# A helical minibinder on a clostridial YbaK domain

The surface covered by this 63-residue minibinder consisted largely of loops, with exposed backbone groups and aromatic side chains flanked by a few charges. It belonged to the YbaK/proline--tRNA ligase associated domain protein from Clostridia.

Target sequence: MEKIYTTEPTEIEQKVYDILDELGVDYGVVEHEPLYTAEDLNKIKEQAPGLHAKNLFLRNAKGNKYYLIVAEDSKPVNLKEVKKLIGSTNLSFASEDRLMKVLKLVPGSVNPFSLVNDEEKVVELYIEKELLSGELLNFHPNVNYKTVTISLDGLKKYLDHIGVTLNEIEL

Starting binder sequence: MTKKEANELHERLIAEMTEKIKNSAGREDGLRIFEEYVRKLFEVDKEQPDADPDYFMQLLQPV

Modelled complex:
């Protein structure tokens, strides 16, 4: 797939590409204006074909466990239902400080590739079943002005390499 | 404040953020504005314990 960008990769962005390249995984990259809202995602759907997701970085009530919920971009996610399905206490969105500490991200760039930065393995990954039926998936490579296009097999290879279990969730 | 008032405030804050980002001086300024408004949205949730933040936070691209 093509890699089309002009801004040099940051260190955290380059880490993702280095792993994908080492694994021999095919992927595309496009650069675009930063995306801040779910509505902004429509601006890039022609450049980045395949399924697009929303990525919810959540924490339990105690704040000692985290969850990355990856869901279809147009569907609202009910956190009370997620709580029941994953067997957690009350869930809430993790703060900006927690996002930086755990995943080394600023708001706007949450994605499953960032789980390489979860050194303490405190994040559990859940991907919606509907997304697992797609051929191609799209995620930010730790910055919100680029999008990586990757196959499900390619994503699984990346996650296996970094020691992250992909859990399926039906929302 | 009521749940309805909190929802209207969330909508207003997202609309304000969108307008300020549209007029921003570029990528770095836009990101700074986004982070400011994420914090404001969190503060509204503290003031309305019965609010449902799940809806409004999901209007933001990956939080």
């Amino acid at each position: 797939m093509e890699k089309i960008y002009t801004t040099e990769p940051t260190e955290i962005e380059q880490k993702v590409y280095d792993i994908l390249d080492e694994l021999g995984v095919d992927y595309g990259v496009v650069e675009h204006e930063p995306l801040y809202t779910a509505e902004d995602l429509n601006k890039i759907k022609e450049q980045a074909p395949g399924l697009h997701a929303k990525n919810l970085f959540l924490r339990n009530a105690k704040g000692n466990k985290y969850y990355l919920i990856v869901a279809e971009d147009s569907k609202p996610v009910n956190l009370k239902e997620v709580k029941k399905l994953i067997g957690s206490t009350n869930l809430s969105f993790a703060s900006e400080d927690r996002l930086m500490k755990v995943l080394k991200l600023v708001p706007g760039s949450v994605n499953p590739f960032s789980l390489v930065n979860d050194e303490e393995k405190v994040v559990e990954l859940y991907i919606e079943k509907e997304l697992l039926s797609g051929e191609l998936l799209n995620f930010h490579p730790n910055v919100n002005y680029k999008t990586v296009t990757i196959s499900l097999d390619g994503l699984k290879k990346y996650l296996d390499h970094i020691g992250v279990t992909l859990n399926e969730i039906e929302l | 404040m009521t749940k309805k008032e909190a929802n209207e405030l969330h909508e207003r804050l997202i609309a304000e953020m969108t307008e300020k980002i549209k007029n921003s001086a570029g990528r770095e300024d836009g990101l700074r504005i986004f982070e400011e408004y994420v914090r404001k949205l969190f503060e509204v949730d503290k003031e309305q314990p019965d609010a449902d933040p799940d809806y409004f936070m999901q209007l933001l691209q990956p939080v």

The binder's second helix lay across target Y36, P107 and F93, while its third helix and C-terminal tail hydrogen-bonded to the target's backbone. All structures and binding outcomes here were computed, not measured. Each mutant was made from the best design so far and compared with it.

## Helix 2 and the tail

The R27S swap shortened a helix 2 arginine that formed a salt bridge with target E31, hydrogen-bonded to T7 and lay against P34 and Y145. It was predicted to diminish binding and was dropped. The mutant could not be placed reliably on the target, but serine was presumably too short to reach those partners.

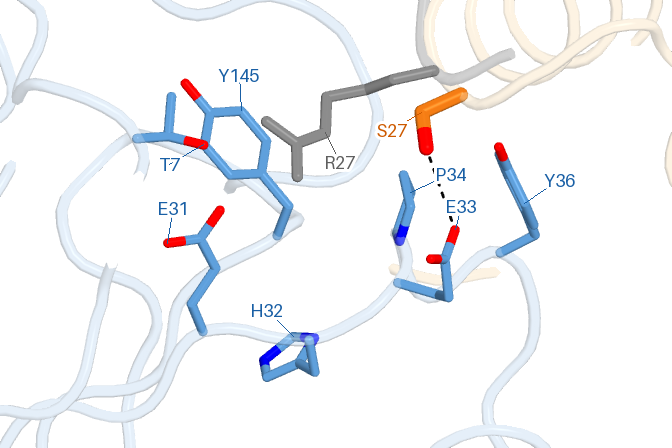
R27S near target T7, E31, P34 and Y145, with the old side chain gray, the new one orange and target residues blue. Each close-up shows one of several predicted models, with close polar atoms joined by dashes; the text counts only contacts that most of the models share.

In the binder's tail, P62G replaced a proline that rested on target G108, S109, V110 and H140 and shared a backbone hydrogen bond with G108. The mutant was expected to be a stronger binder and became the best design so far. Its backbone bonding extended to target S109 and V110, and binder Q61 gained contact with target L35. Glycine's flexibility and free amide NH probably let the tail fit this loop more closely.

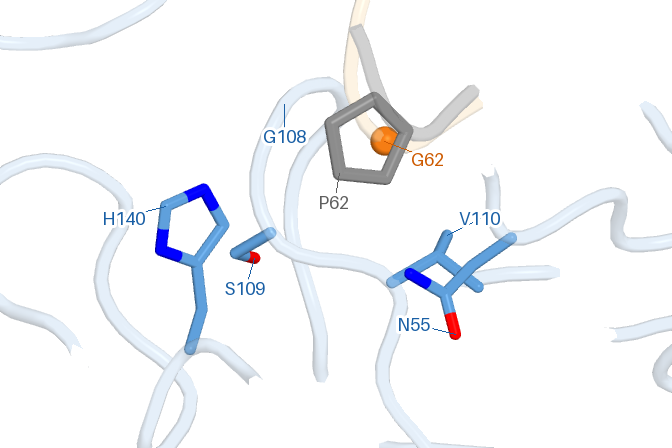
P62G beside target G108, S109, V110 and H140.

E35K reversed the charge of a helix 2 glutamate that touched target P107 and sat near the like-charged E96. The predicted effect was negative, so glutamate stayed. Lysine formed a salt bridge with E96, but binder L31, V38 and F42 lost their respective contacts with target Y36, P107 and A94. Those losses may have outweighed the new charge pair.

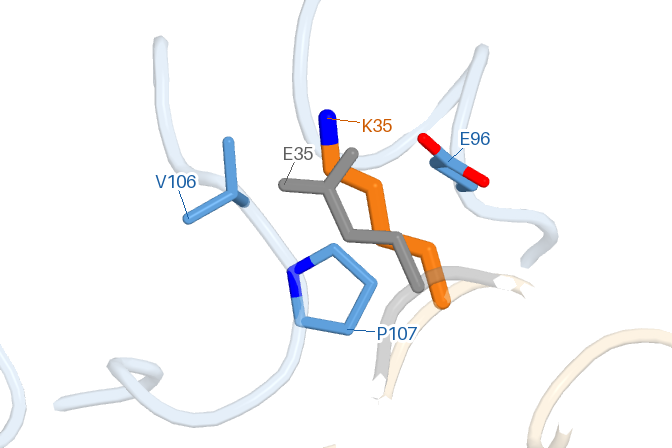
E35K with target E96, V106 and P107.

## Helix 3 and the contacts around target P34 to A38

D54F put an aromatic ring in place of a helix 3 aspartate that leaned on target L79. The swap was predicted to destabilize the complex and was set aside. Phenylalanine only grazed L79, and the binder shifted, gaining tail contacts with target F57 and G108 but losing others, including the backbone bond from binder L59 to target A38. The ring may have been too bulky for the original arrangement.

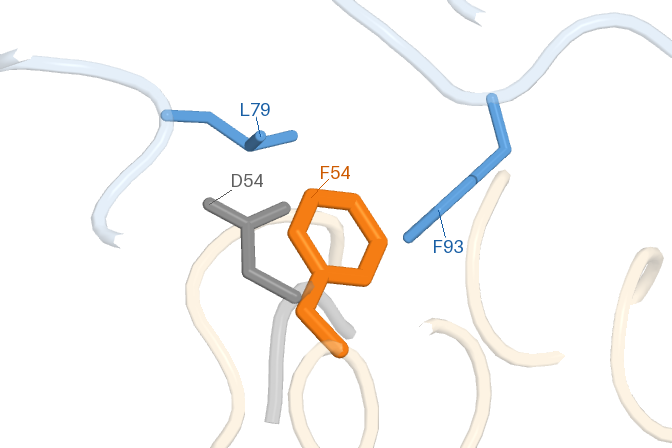
D54F near target L79 and F93.

R27V placed a small branched side chain where the binder's arginine reached target T7, E31, P34 and Y145. This mutant was expected to be a much weaker binder, and arginine was retained. As with serine, no dependable bound arrangement emerged. Both results suggested that the site needed arginine's length and charged, hydrogen-bonding tip.

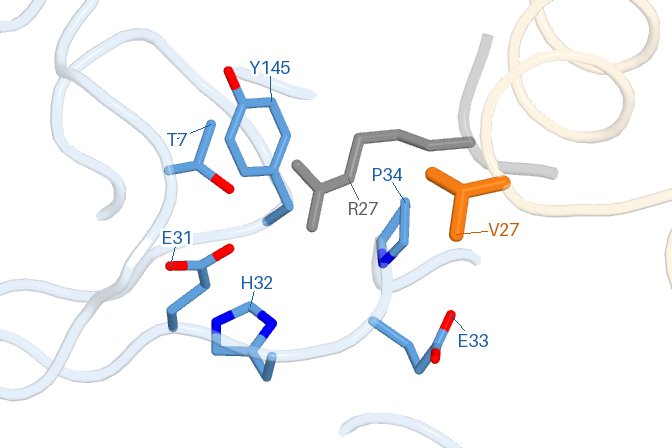
R27V among target T7, E31, P34 and Y145.

At the end of helix 3, L59K exchanged a leucine that engaged the target through a backbone hydrogen bond with A38. It was predicted to boost binding and was carried forward. Lysine kept that bond, binder Q61 gained hydrogen bonds to the backbone of target L35 and G108, and binder L31 traded target Y36 for V106. The lysine side chain found no partner, so its benefit was probably indirect.

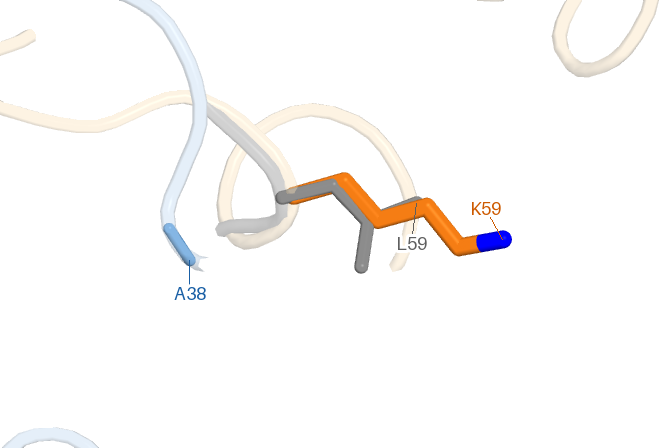
L59K next to target A38.

L60I moved the branch point of a tail leucine that only brushed target Y36, T37 and A38. It was disfavored by the calculation and was not kept. Isoleucine still skimmed Y36 and T37, but among several shifts elsewhere, binder Q61 lost its hydrogen bond to target L35. Branching closer to the backbone may have constrained the tail.

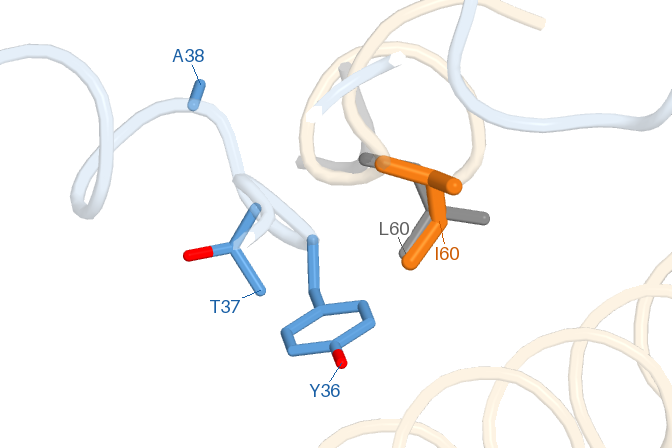
L60I alongside target Y36, T37 and A38.

## The target's P107 loop and F93 patch

L31Q introduced an amide at a helix 2 position where leucine touched target V106 and made a backbone hydrogen bond to Y36. The swap was predicted to stabilize the complex and joined the best design so far. Glutamine preserved the Y36 bond and added one to the backbone of target P107, while binder R39 settled against target E96. A polar tip likely suited the exposed loop backbone better than a hydrocarbon did.

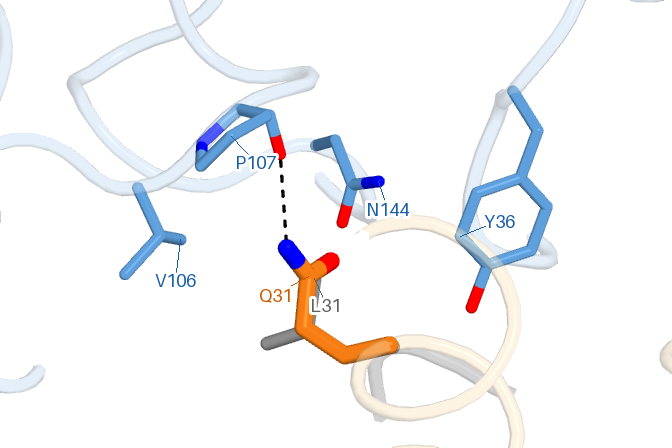
L31Q with target Y36, V106, P107 and N144.

E35M removed the charge from the binder glutamate lying against target P107 and near E96. Predicted binding was essentially unchanged, and glutamate remained. Methionine kept the P107 contact without the like-charge pairing, which suggested that any repulsion had cost little.

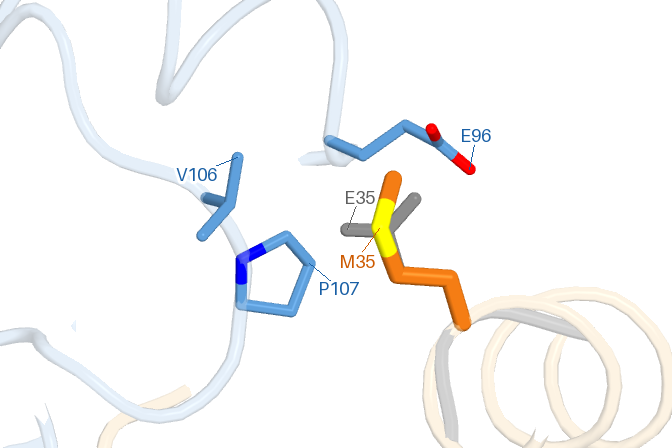
E35M beside target E96, V106 and P107.

In helix 3, P53F replaced a proline that had no consistent contact with the target. The swap was predicted to boost binding greatly and was adopted. The new ring lay against target F93, which binder F42, M57 and V63 also contacted. It probably enlarged this hydrophobic cluster, although removing proline may also have affected the helix.

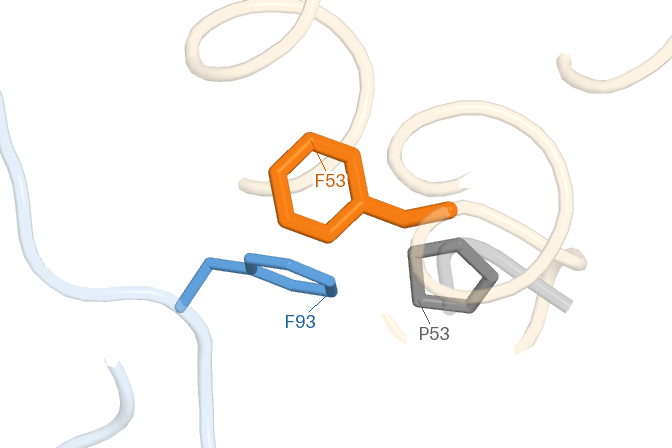
P53F and target F93.

F34M substituted a flexible chain for the helix 2 ring that covered target Y36, P107 and G108. The predicted effect was neutral, so phenylalanine stayed. Methionine reached the same residues, apparently supplying enough nonpolar surface. Elsewhere, binder Q31 lost its bond to target Y36, while binder V63 gained a backbone bond with target N55.

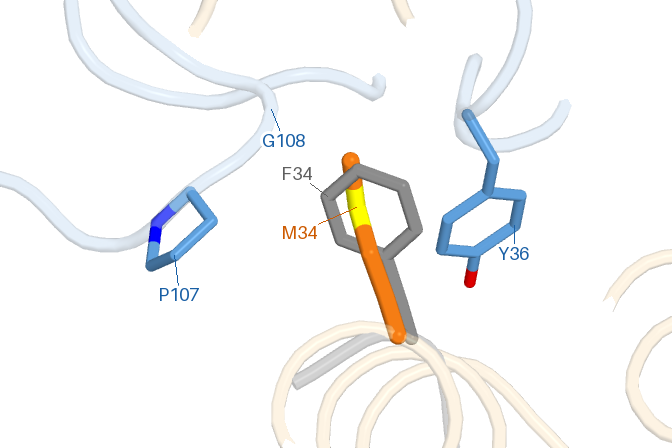
F34M against target Y36, P107 and G108.

F34W enlarged the same binder ring over target Y36, P107 and G108. The mutant was expected to be a weaker binder and was discarded. Tryptophan held those contacts and added a hydrogen bond to the Y36 backbone, but binder Q31 lost its bond to Y36, and binder Q61 lost its bonds to target L35 and G108. The larger ring seemed to disturb the surrounding polar network.

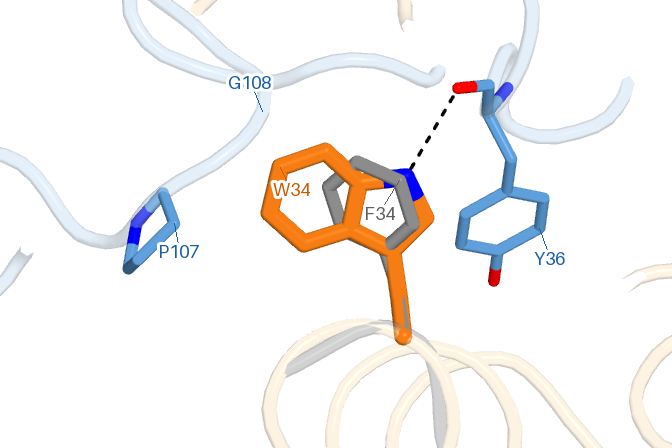
F34W with target Y36, P107 and G108.

## Polar side chains facing target H140, L79 and E96

Q61F replaced the tail glutamine that lay along target L35, Y36 and T37 and hydrogen-bonded to H140 and the backbone of L35 and G108. The calculation neither favored nor disfavored it, and glutamine was kept. Phenylalanine retained a backbone bond with target Y36 and nestled against L35, T37, A38, L41 and H140. Nonpolar contact plausibly compensated for the lost side-chain hydrogen bonds.

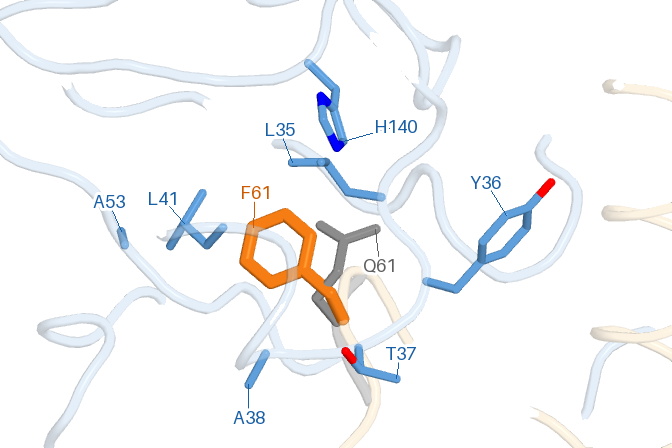
Q61F among target L35, Y36, T37, A38, L41 and H140.

D54S trimmed the helix 3 aspartate, which by then touched both target L79 and F93. The predicted stability of the complex stayed about the same, and the swap was not taken up. Serine contacted only L79. Taken with D54F, this suggested that modest size mattered more here than charge.

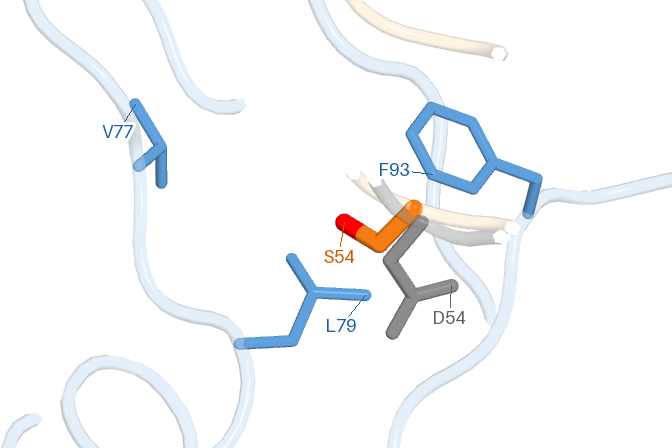
D54S near target V77, L79 and F93.

E35N put a shorter, neutral amide in place of the binder glutamate beside target P107 and E96. The mutant was expected to bind about equally well, leaving the best design so far unchanged. Asparagine touched both residues, and removing the charge again appeared to offer no net benefit.

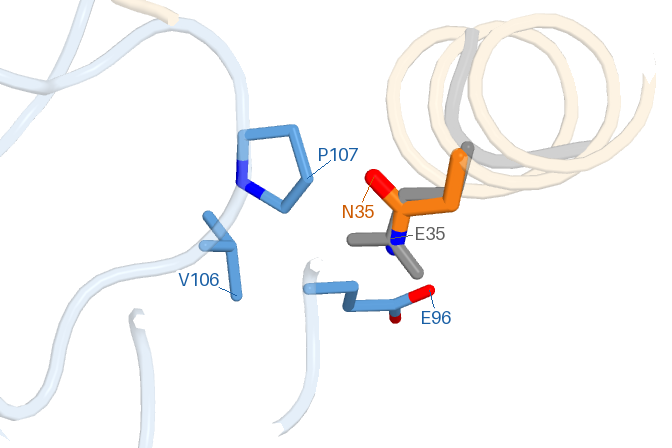
E35N alongside target E96, V106 and P107.

E35K was then made in the binder that carried K59, Q31 and F53, where glutamate still touched target P107 near E96. This time the predicted effect was neutral, and glutamate was retained. Lysine again formed a salt bridge with E96 but no longer rested on P107. Its earlier penalty thus seemed to depend on the surrounding design, and the bridge brought no net gain in either setting.

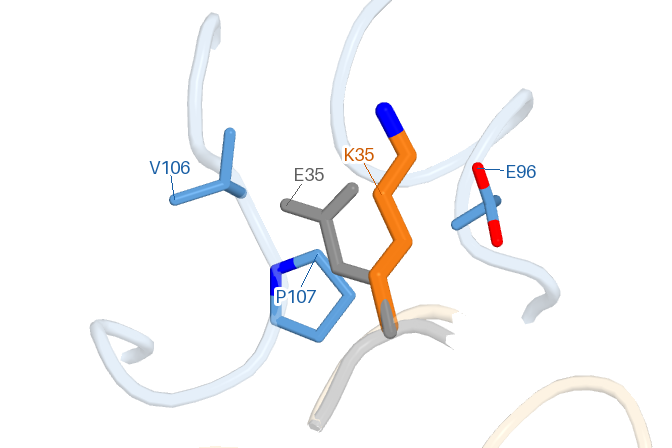
E35K near target E96, V106 and P107.

## The whole interface

The best design overall combined P62G/L59K/L31Q/P53F and was expected to be a much stronger binder than the starting sequence, with a confidently modelled interface.

Final binder sequence: MTKKEANELHERLIAEMTEKIKNSAGREDGQRIFEEYVRKLFEVDKEQPDADFDYFMQKLQGV

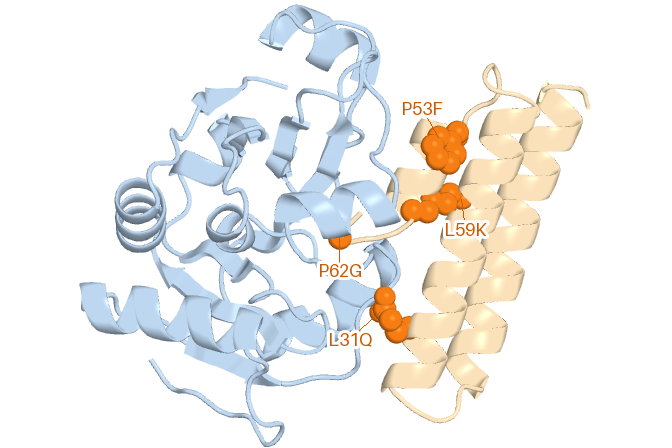
The final complex, with the target pale blue, the binder pale orange and the side chains that differ from the start as orange spheres.

The predictions favored a binder that covered the target's exposed rings and hydrogen-bonded to its loop backbones. That meant arginine at binder position 27 for the target's E31 site, phenylalanine at 53 against target F93, and phenylalanine or methionine at 34 over target Y36 and P107. Along the target loop from P107 to V110, they favored glutamine at binder position 31 and glycine at 62. Lysine was preferred to leucine at 59, while 61 accepted either glutamine or phenylalanine. Binder I21, R39, F42, M57, Q58 and V63 also made modelled contacts but were never varied.

The calculations disfavored small replacements for binder R27, tryptophan at 34, phenylalanine at 54 and isoleucine at 60, and they gave no reward for neutralizing or reversing the charge at 35. Judging from E35K and F34W, a new salt bridge or hydrogen bond was best avoided when it came at the expense of neighboring contacts.